Q: What is the target, and where does the binder sit?

A: It is a DUF7660 domain-containing protein from Bacillota, possibly just one domain of it. The binder, a nanobody, sits on a largely helical surface that mixes hydrophobic and acidic side chains. Structures and outcomes here are all computed, and none has been confirmed by experiment.

Q: These are the sequences, numbered sequentially rather than by an antibody scheme.

Target: MDILERAGTVESREDMVQFISHLIKDYQQNKKEWANMSLEEFLSGMESWIEDCDNMLADLEGVDWNLFATILIAGSRYE

Starting nanobody: QVQLQESGGGLVQAGGSLRLSCAASGNTYSILIYGWYRQAPGKEREFVAAILVGGRTKYADSVKGRFTISRDNAKNTVYLQMNSLKPEDTAVYYCASVPSGYWGQGTQVTVSS

In silico complex, binder last:
Amino acid sequence: MDILERAGTVESREDMVQFISHLIKDYQQNKKEWANMSLEEFLSGMESWIEDCDNMLADLEGVDWNLFATILIAGSRYE
Amino acid sequence: QVQLQESGGGLVQAGGSLRLSCAASGNTYSILIYGWYRQAPGKEREFVAAILVGGRTKYADSVKGRFTISRDNAKNTVYLQMNSLKPEDTAVYYCASVPSGYWGQGTQVTVSS
């Protein structure tokens, strides 16, 4: 299961711990998939995605574990 | 550097169904949202549906319950299943990767009464 598919399955605290462990491995093993390699770029990716998502296509009506996992994926890849 | 290609449009009678596909190529690793938009002649382009990389979906009220968006990340492909089609669904349908601003060429959907 790739990391994007894993993000879709995160629904609990326990799932998030496992997801973050897999995200760390994804960083180590799939660097070509990471547009944002520095801490600053990662944080900027999260910021930009949250802002754009609310402004364009989706409402962030509430925070759940699935949304949090999606934001972490945005940190790795969203420009 | 992202290319989007829609397919699956056509002519269908009211009440019918169509499934649209959007294949993405190029630097797709940064695409976290796919959207479907549509534009009827003489009207502004309007939002239809979106899917986030985490699986959350959003639909315009006019299509809720009738349209379903889905994605296959391994194939970099997004689908729009359109059921219970109405003449007012007639439009050119565009796949978009938001917010990066890449758009496909569009596929015509025509629903006859």

The first candidate carries Leu32→Phe, Ile33→Val and Gly54→Ser. In CDR1, Leu32 lies against target Trp49, Ile73 and Ala74, and Ile33 against Trp49. Gly54, in CDR2, grazes target Gly8 and Asn66. Is affinity left intact?

A: No, predicted affinity drops, and no reliable pose emerges. Reshaping both residues at target Trp49 may spoil the fit, though no single mutation can be blamed.

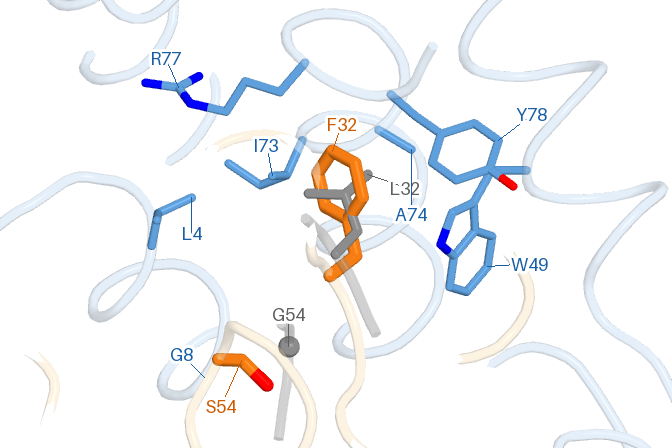
Leu32→Phe and Gly54→Ser near target Trp49, Ile73 and Gly8, with old side chains gray, new ones orange and target residues blue. The close-ups each come from a single predicted structure, whose polar contacts are dashed; only those that persist from model to model count as bonds in the text.

Q: Do Ser30→Gly, Ile33→Ser and Val53→Thr sacrifice binding strength? Ser30 brushes target Arg77 and Tyr78, Ile33 meets Trp49, and Val53 rests on Leu4.

A: Yes, predicted strength is lost, and the placement is uncertain. Two hydrophobic contacts are handed to polar side chains, a plausible cost.

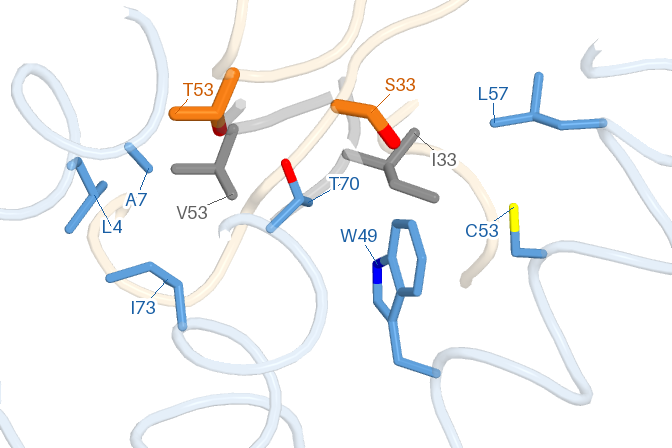
Val53→Thr and Ile33→Ser with target Leu4 and Trp49.

Q: Leu52, in CDR2, only skims target Trp49. Is my colleague right that Leu52→Ala binds more poorly than the starting design?

A: The prediction agrees, and gives no dependable pose. So light a contact hardly explains it; leucine may support its own loop.

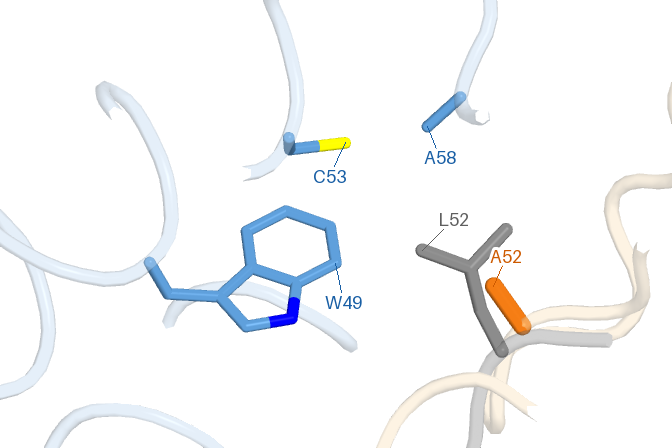
Leu52→Ala with target Trp49 and Cys53.

Q: Lys58, in CDR2, grazes target Asp59. In CDR3, Val98 rests on target Met56 and Ser100 has no steady partner. Do Lys58→Asn, Val98→Gly and Ser100→His leave affinity intact?

A: Predicted affinity actually increases, and this becomes the best design so far. His100 lies against target Tyr78, Asn58 skims the stretch from Leu57 to Leu60, and Gly98 only brushes Met56. Binder Leu52 also gains target Thr70. The added packing may outweigh what valine supplied, but the credit is shared.

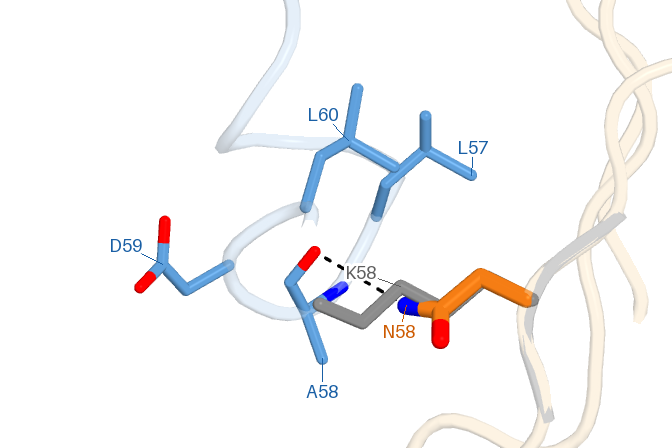
Lys58→Asn along target Leu57 to Leu60, with the old binder overlaid on the new pose.

Q: What of Tyr29→Asn, Arg56→His and Gly98→Leu? Tyr29 contacts target Glu33, and Gly98 brushes Met56. Arg56, in CDR2, forms a salt bridge with target Asp64, hydrogen-bonds to Asn66 and the backbone of Glu61 and Gly62, and touches Leu67. Is strength sacrificed?

A: Yes, in the prediction, which settles on no clear pose. Histidine is shorter than arginine and mostly neutral, so losing that network is one possible cause.

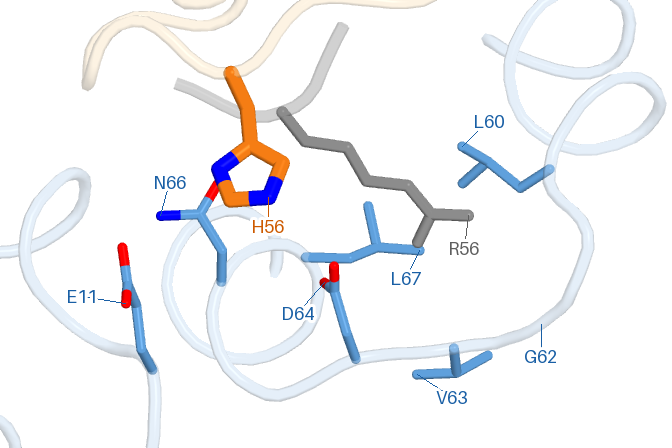
Arg56→His with target Gly62, Asp64 and Asn66.

Q: Leu32 sits against target Trp49, Ile73 and Ala74, Leu52 against Trp49 and Thr70, and Asn58 lightly near Asp59. Do Leu32→Phe, Leu52→Gly and Asn58→Arg bind more poorly than the best design so far, as my colleague thinks?

A: Yes, binding is predicted to weaken, with no trustworthy pose. Removing the Leu52 side chain echoes the alanine result, though the other mutations may contribute.

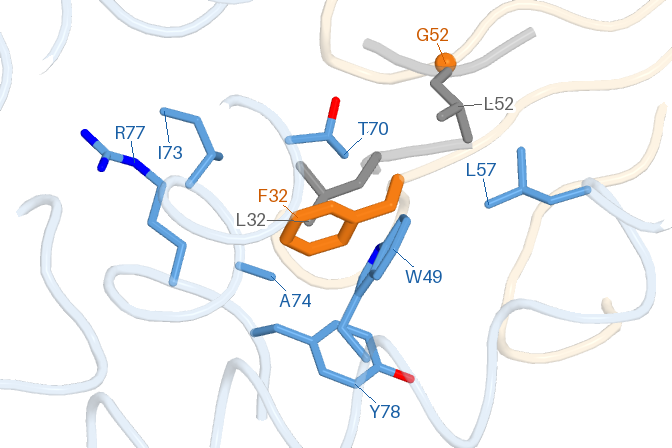
Leu32→Phe and Leu52→Gly with target Trp49, Thr70 and Ile73.

Q: Does affinity survive Ala50→Gly, Arg56→Tyr and His100→Asp? Ala50 grazes target Met56, Arg56 holds Asp64 and the nearby backbone, and His100 meets Tyr78.

A: No, computed affinity falls and the pose is unresolved. Losing a positive charge and adding a negative one probably suits this acidic target badly.

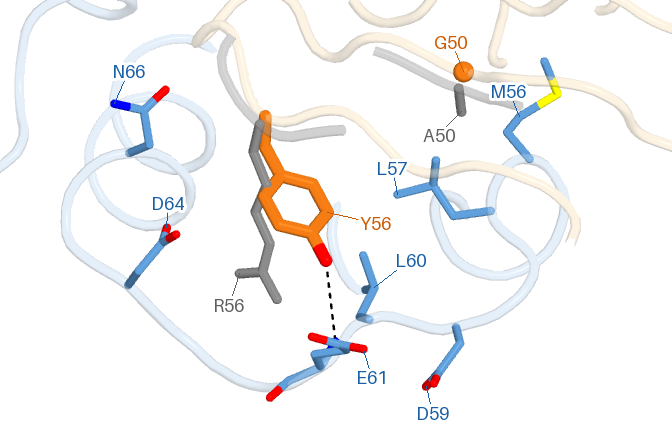
Arg56→Tyr and Ala50→Gly with target Asp64, Glu61 and Met56.

Q: The backbone of Gly54 now hydrogen-bonds to target Asn66 and Thr70. Does Gly54→Phe sacrifice strength?

A: No, predicted strength improves, and the mutation is kept. The ring lies on target Leu4 and Glu5. Binder Ser30 gains a backbone hydrogen bond to target Trp49 and contacts with Arg77 and Tyr78, while binder Leu52 and Val53 lose some packing. Covering surface that glycine could not reach probably helps.

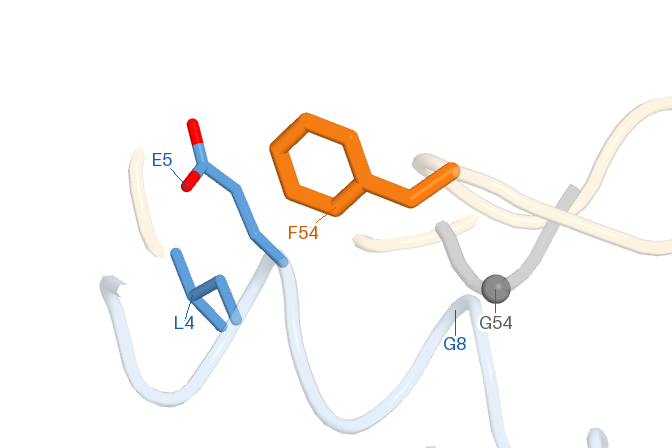
Gly54→Phe with target Leu4 and Glu5, with the old binder overlaid on the new pose.

Q: Phe54 covers target Leu4 and Glu5, Asn58 hydrogen-bonds to the backbone of Asp59 and Leu60, and Gly98 skims Asp52, Cys53 and Met56. Is my colleague right to expect poorer binding from Phe54→Gly, Asn58→Lys and Gly98→Pro?

A: Yes, predicted binding is much poorer. Gly54 makes only faint contacts, Lys58 moves to target Asn55 and Met56, and Pro98 has no steady partner. Binder Tyr29 and Ser30 lose target Arg77. Undoing two mutations from earlier gains likely contributes, and proline may constrain CDR3.

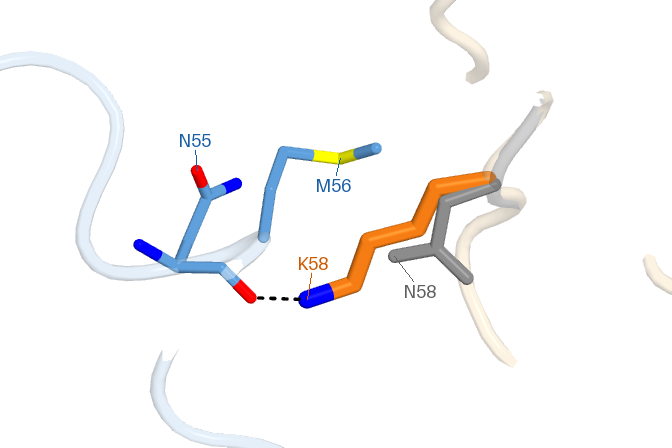
Asn58→Lys with target Asn55 and Met56, with the old binder overlaid on the new pose.

Q: Gly55, in CDR2, lightly touches target Gly8 and Asn66. Does Gly55→Ser leave affinity intact?

A: No, modelled affinity drops. Serine hydrogen-bonds to both, but binder Ser30, Ile31 and Tyr37 lose contacts with target Arg77, Trp49 and Met56, respectively. The new bonds seem not to repay that disturbance.

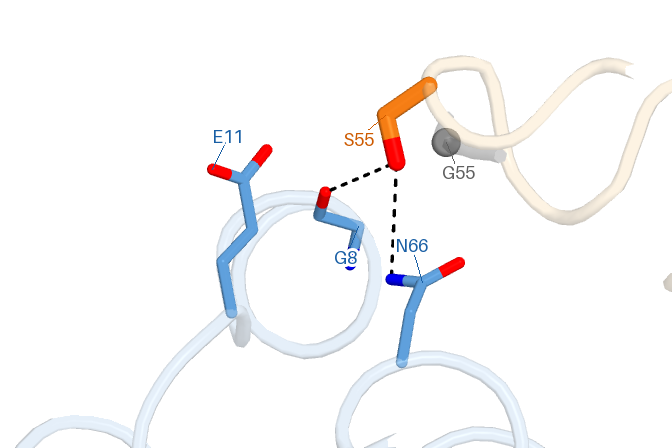
Gly55→Ser with target Gly8 and Asn66.

Q: Arg56 pairs with target Asp64 and hydrogen-bonds to the backbone from Leu60 to Gly62. Does Arg56→Phe sacrifice strength?

A: Yes, the predicted loss is large, and no credible pose remains. This mutation stands alone, so the position clearly matters. A phenyl ring offers neither the charge nor the hydrogen-bond donors that this loop appears to need.

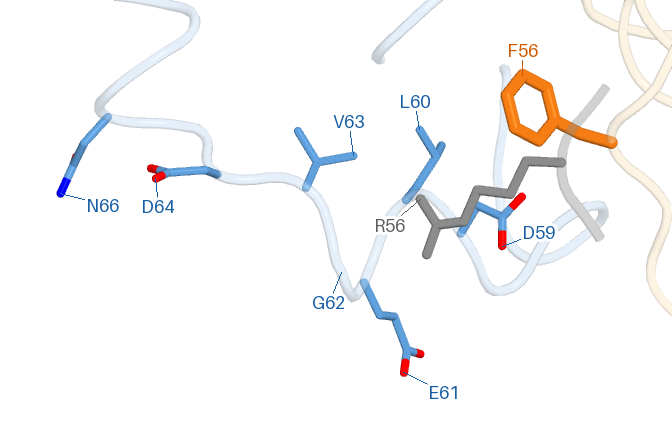
Arg56→Phe with target Leu60 to Asp64.

Q: Gly35, in CDR1, just reaches target Met56. Does Gly35→Asn bind more poorly, as my colleague suspects?

A: Yes, according to the prediction. Asparagine packs against target Met56 and hydrogen-bonds to Asp59, but binder Tyr37 loses Met56, and Ser30 and Ile31 again lose contacts. The added side chain may displace its neighbours.

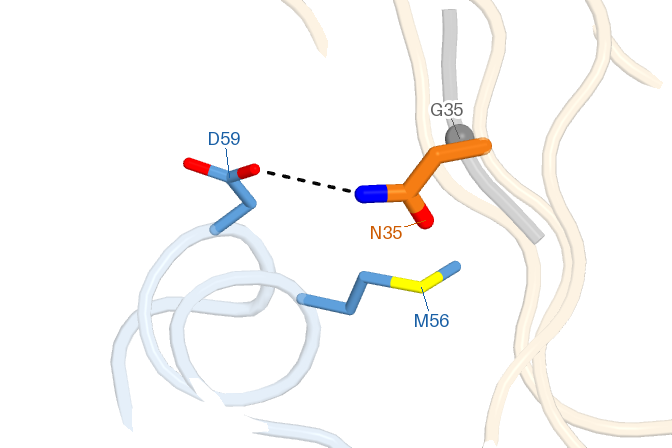
Gly35→Asn with target Met56 and Asp59.

Q: Tyr34 grazes target Met56, Phe54 covers Leu4 and Glu5, and Pro99 lies against Trp49, Asp52, Cys53 and Tyr78. Do Tyr34→Leu, Phe54→Leu and Pro99→Val leave affinity intact?

A: Predicted affinity rises sharply, and all three are carried forward. Leu54 packs against target Ala69 and Ile73, with a backbone hydrogen bond to Asn66. Leu34 and Val99 touch only lightly. CDR1 rearranges: binder Ser30 loses contacts, while Thr28 reaches target Leu4 and Tyr29 gains Asp2 and Ile3. A closer hydrophobic fit is plausible, though no mutation is isolated.

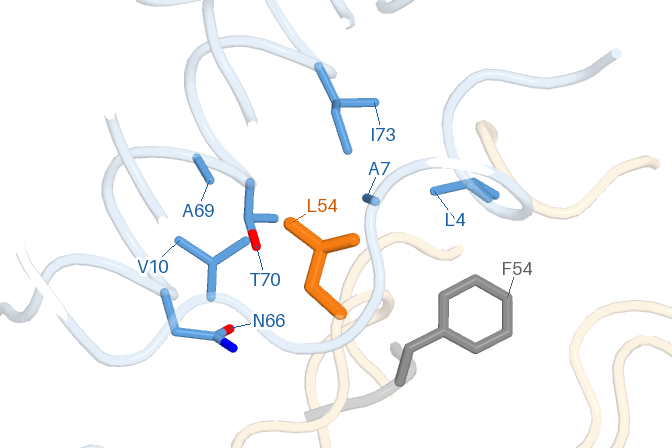
Phe54→Leu with target Asn66, Ala69 and Ile73.

Q: Tyr29 hydrogen-bonds to target Asp2 and nestles against Ile3, Leu4, Ile73 and Arg77. Does Tyr29→Phe sacrifice strength?

A: No, predicted strength is about the same, and tyrosine stays. Phenylalanine keeps the packing without the hydrogen bond, suggesting that the ring matters more than the hydroxyl.

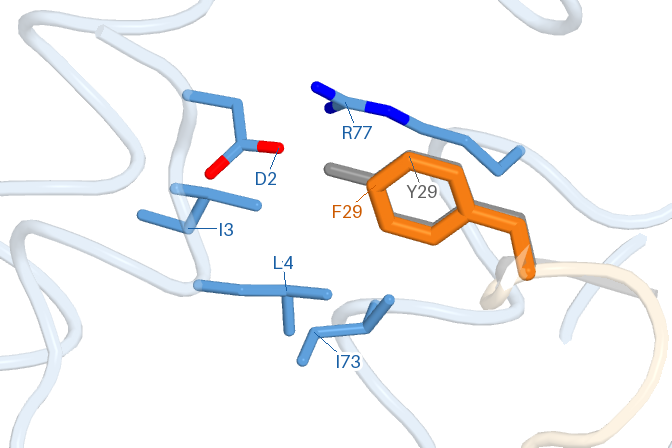
Tyr29→Phe with target Asp2, Ile3, Leu4, Ile73 and Arg77.

Q: Ser97, in CDR3, brushes target Met56. My colleague expects Ser97→Lys to bind more poorly. What is your opinion?

A: The prediction backs your colleague, by a wide margin. Lysine also just brushes target Met56, so the contacts do not explain it. A long, charged side chain may fit badly at the loop's base.

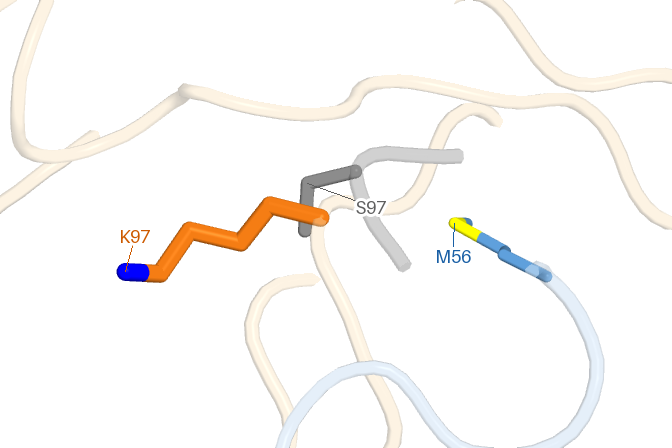
Ser97→Lys with target Met56.

Q: Leu54 meets target Asn66, Ala69 and Ile73, Arg56 pairs with Asp64, and binder Tyr59 has no steady partner. Do Leu54→Asn, Arg56→His and Tyr59→Asp leave affinity intact?

A: No, predicted affinity falls steeply, and the pose shifts. Asn54 touches only target Asn66, and His56 hydrogen-bonds to Asp64 without a salt bridge. The binder's new Asp59 grazes the target's Asp59, and binder Tyr29 leaves target Asp2, Ile3 and Leu4. Lost hydrophobic packing and less favorable charge probably combine.

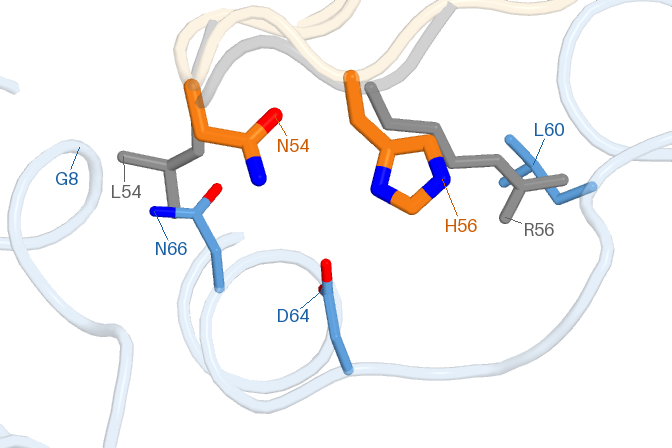
Leu54→Asn and Arg56→His with target Asp64 and Asn66, with the old binder overlaid on the new pose.

Q: Ile33 lies against target Trp49, Met56 and Leu60. Does Ile33→Leu sacrifice strength?

A: No, predicted strength improves, and leucine is kept. It retains target Trp49 and Met56 and trades Leu60 for Leu57. Binder Leu52 gains target Asn66, and binder Asn58 gains a hydrogen bond to the Leu60 backbone. Moving the side chain's branch outward may suit this hydrophobic patch.

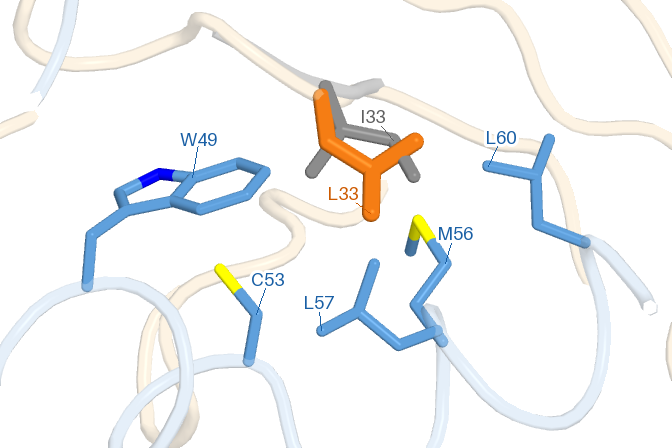
Ile33→Leu with target Trp49, Met56, Leu57 and Leu60.

Q: Which design is best overall?

A: That one, which carries Ile33→Leu, Tyr34→Leu, Gly54→Leu, Lys58→Asn, Val98→Gly, Pro99→Val and Ser100→His. It is predicted to bind far better than the start, with a confidently modelled interface.

Final nanobody: QVQLQESGGGLVQAGGSLRLSCAASGNTYSILLLGWYRQAPGKEREFVAAILVLGRTNYADSVKGRFTISRDNAKNTVYLQMNSLKPEDTAVYYCASGVHGYWGQGTQVTVSS

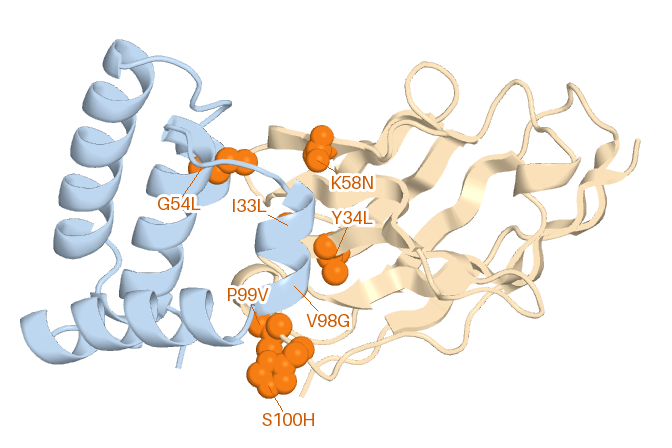
The whole final complex, with the target pale blue, the binder pale orange and side chains that differ from the start as orange spheres.

Q: What does this target want from a binder?

A: The predictions favor a hydrophobic core of leucines: binder Leu32 and Leu33 around target Trp49, Leu52 on Leu60 and Leu67, and Leu54 on Ala69 and Ile73. They also favor an aromatic ring at binder position 29, against target Ile3, Leu4 and Arg77.

Beside that core, they favor binder Arg56, reaching target Asp64 and the neighbouring backbone. Binder Asn58 bonds to the same stretch, framework Tyr37 holds target Met56 and Asp59, and binder Val99 and His100 meet target Asp52, though these were never varied alone.

They disfavor replacing Arg56, shrinking Leu52, or enlarging the binder's Gly35, Gly55 and Ser97. Polar replacements in the core and added acidic residues also fare poorly, but only in combinations. An extra hydrogen bond seems a poor bargain here when it costs packing elsewhere.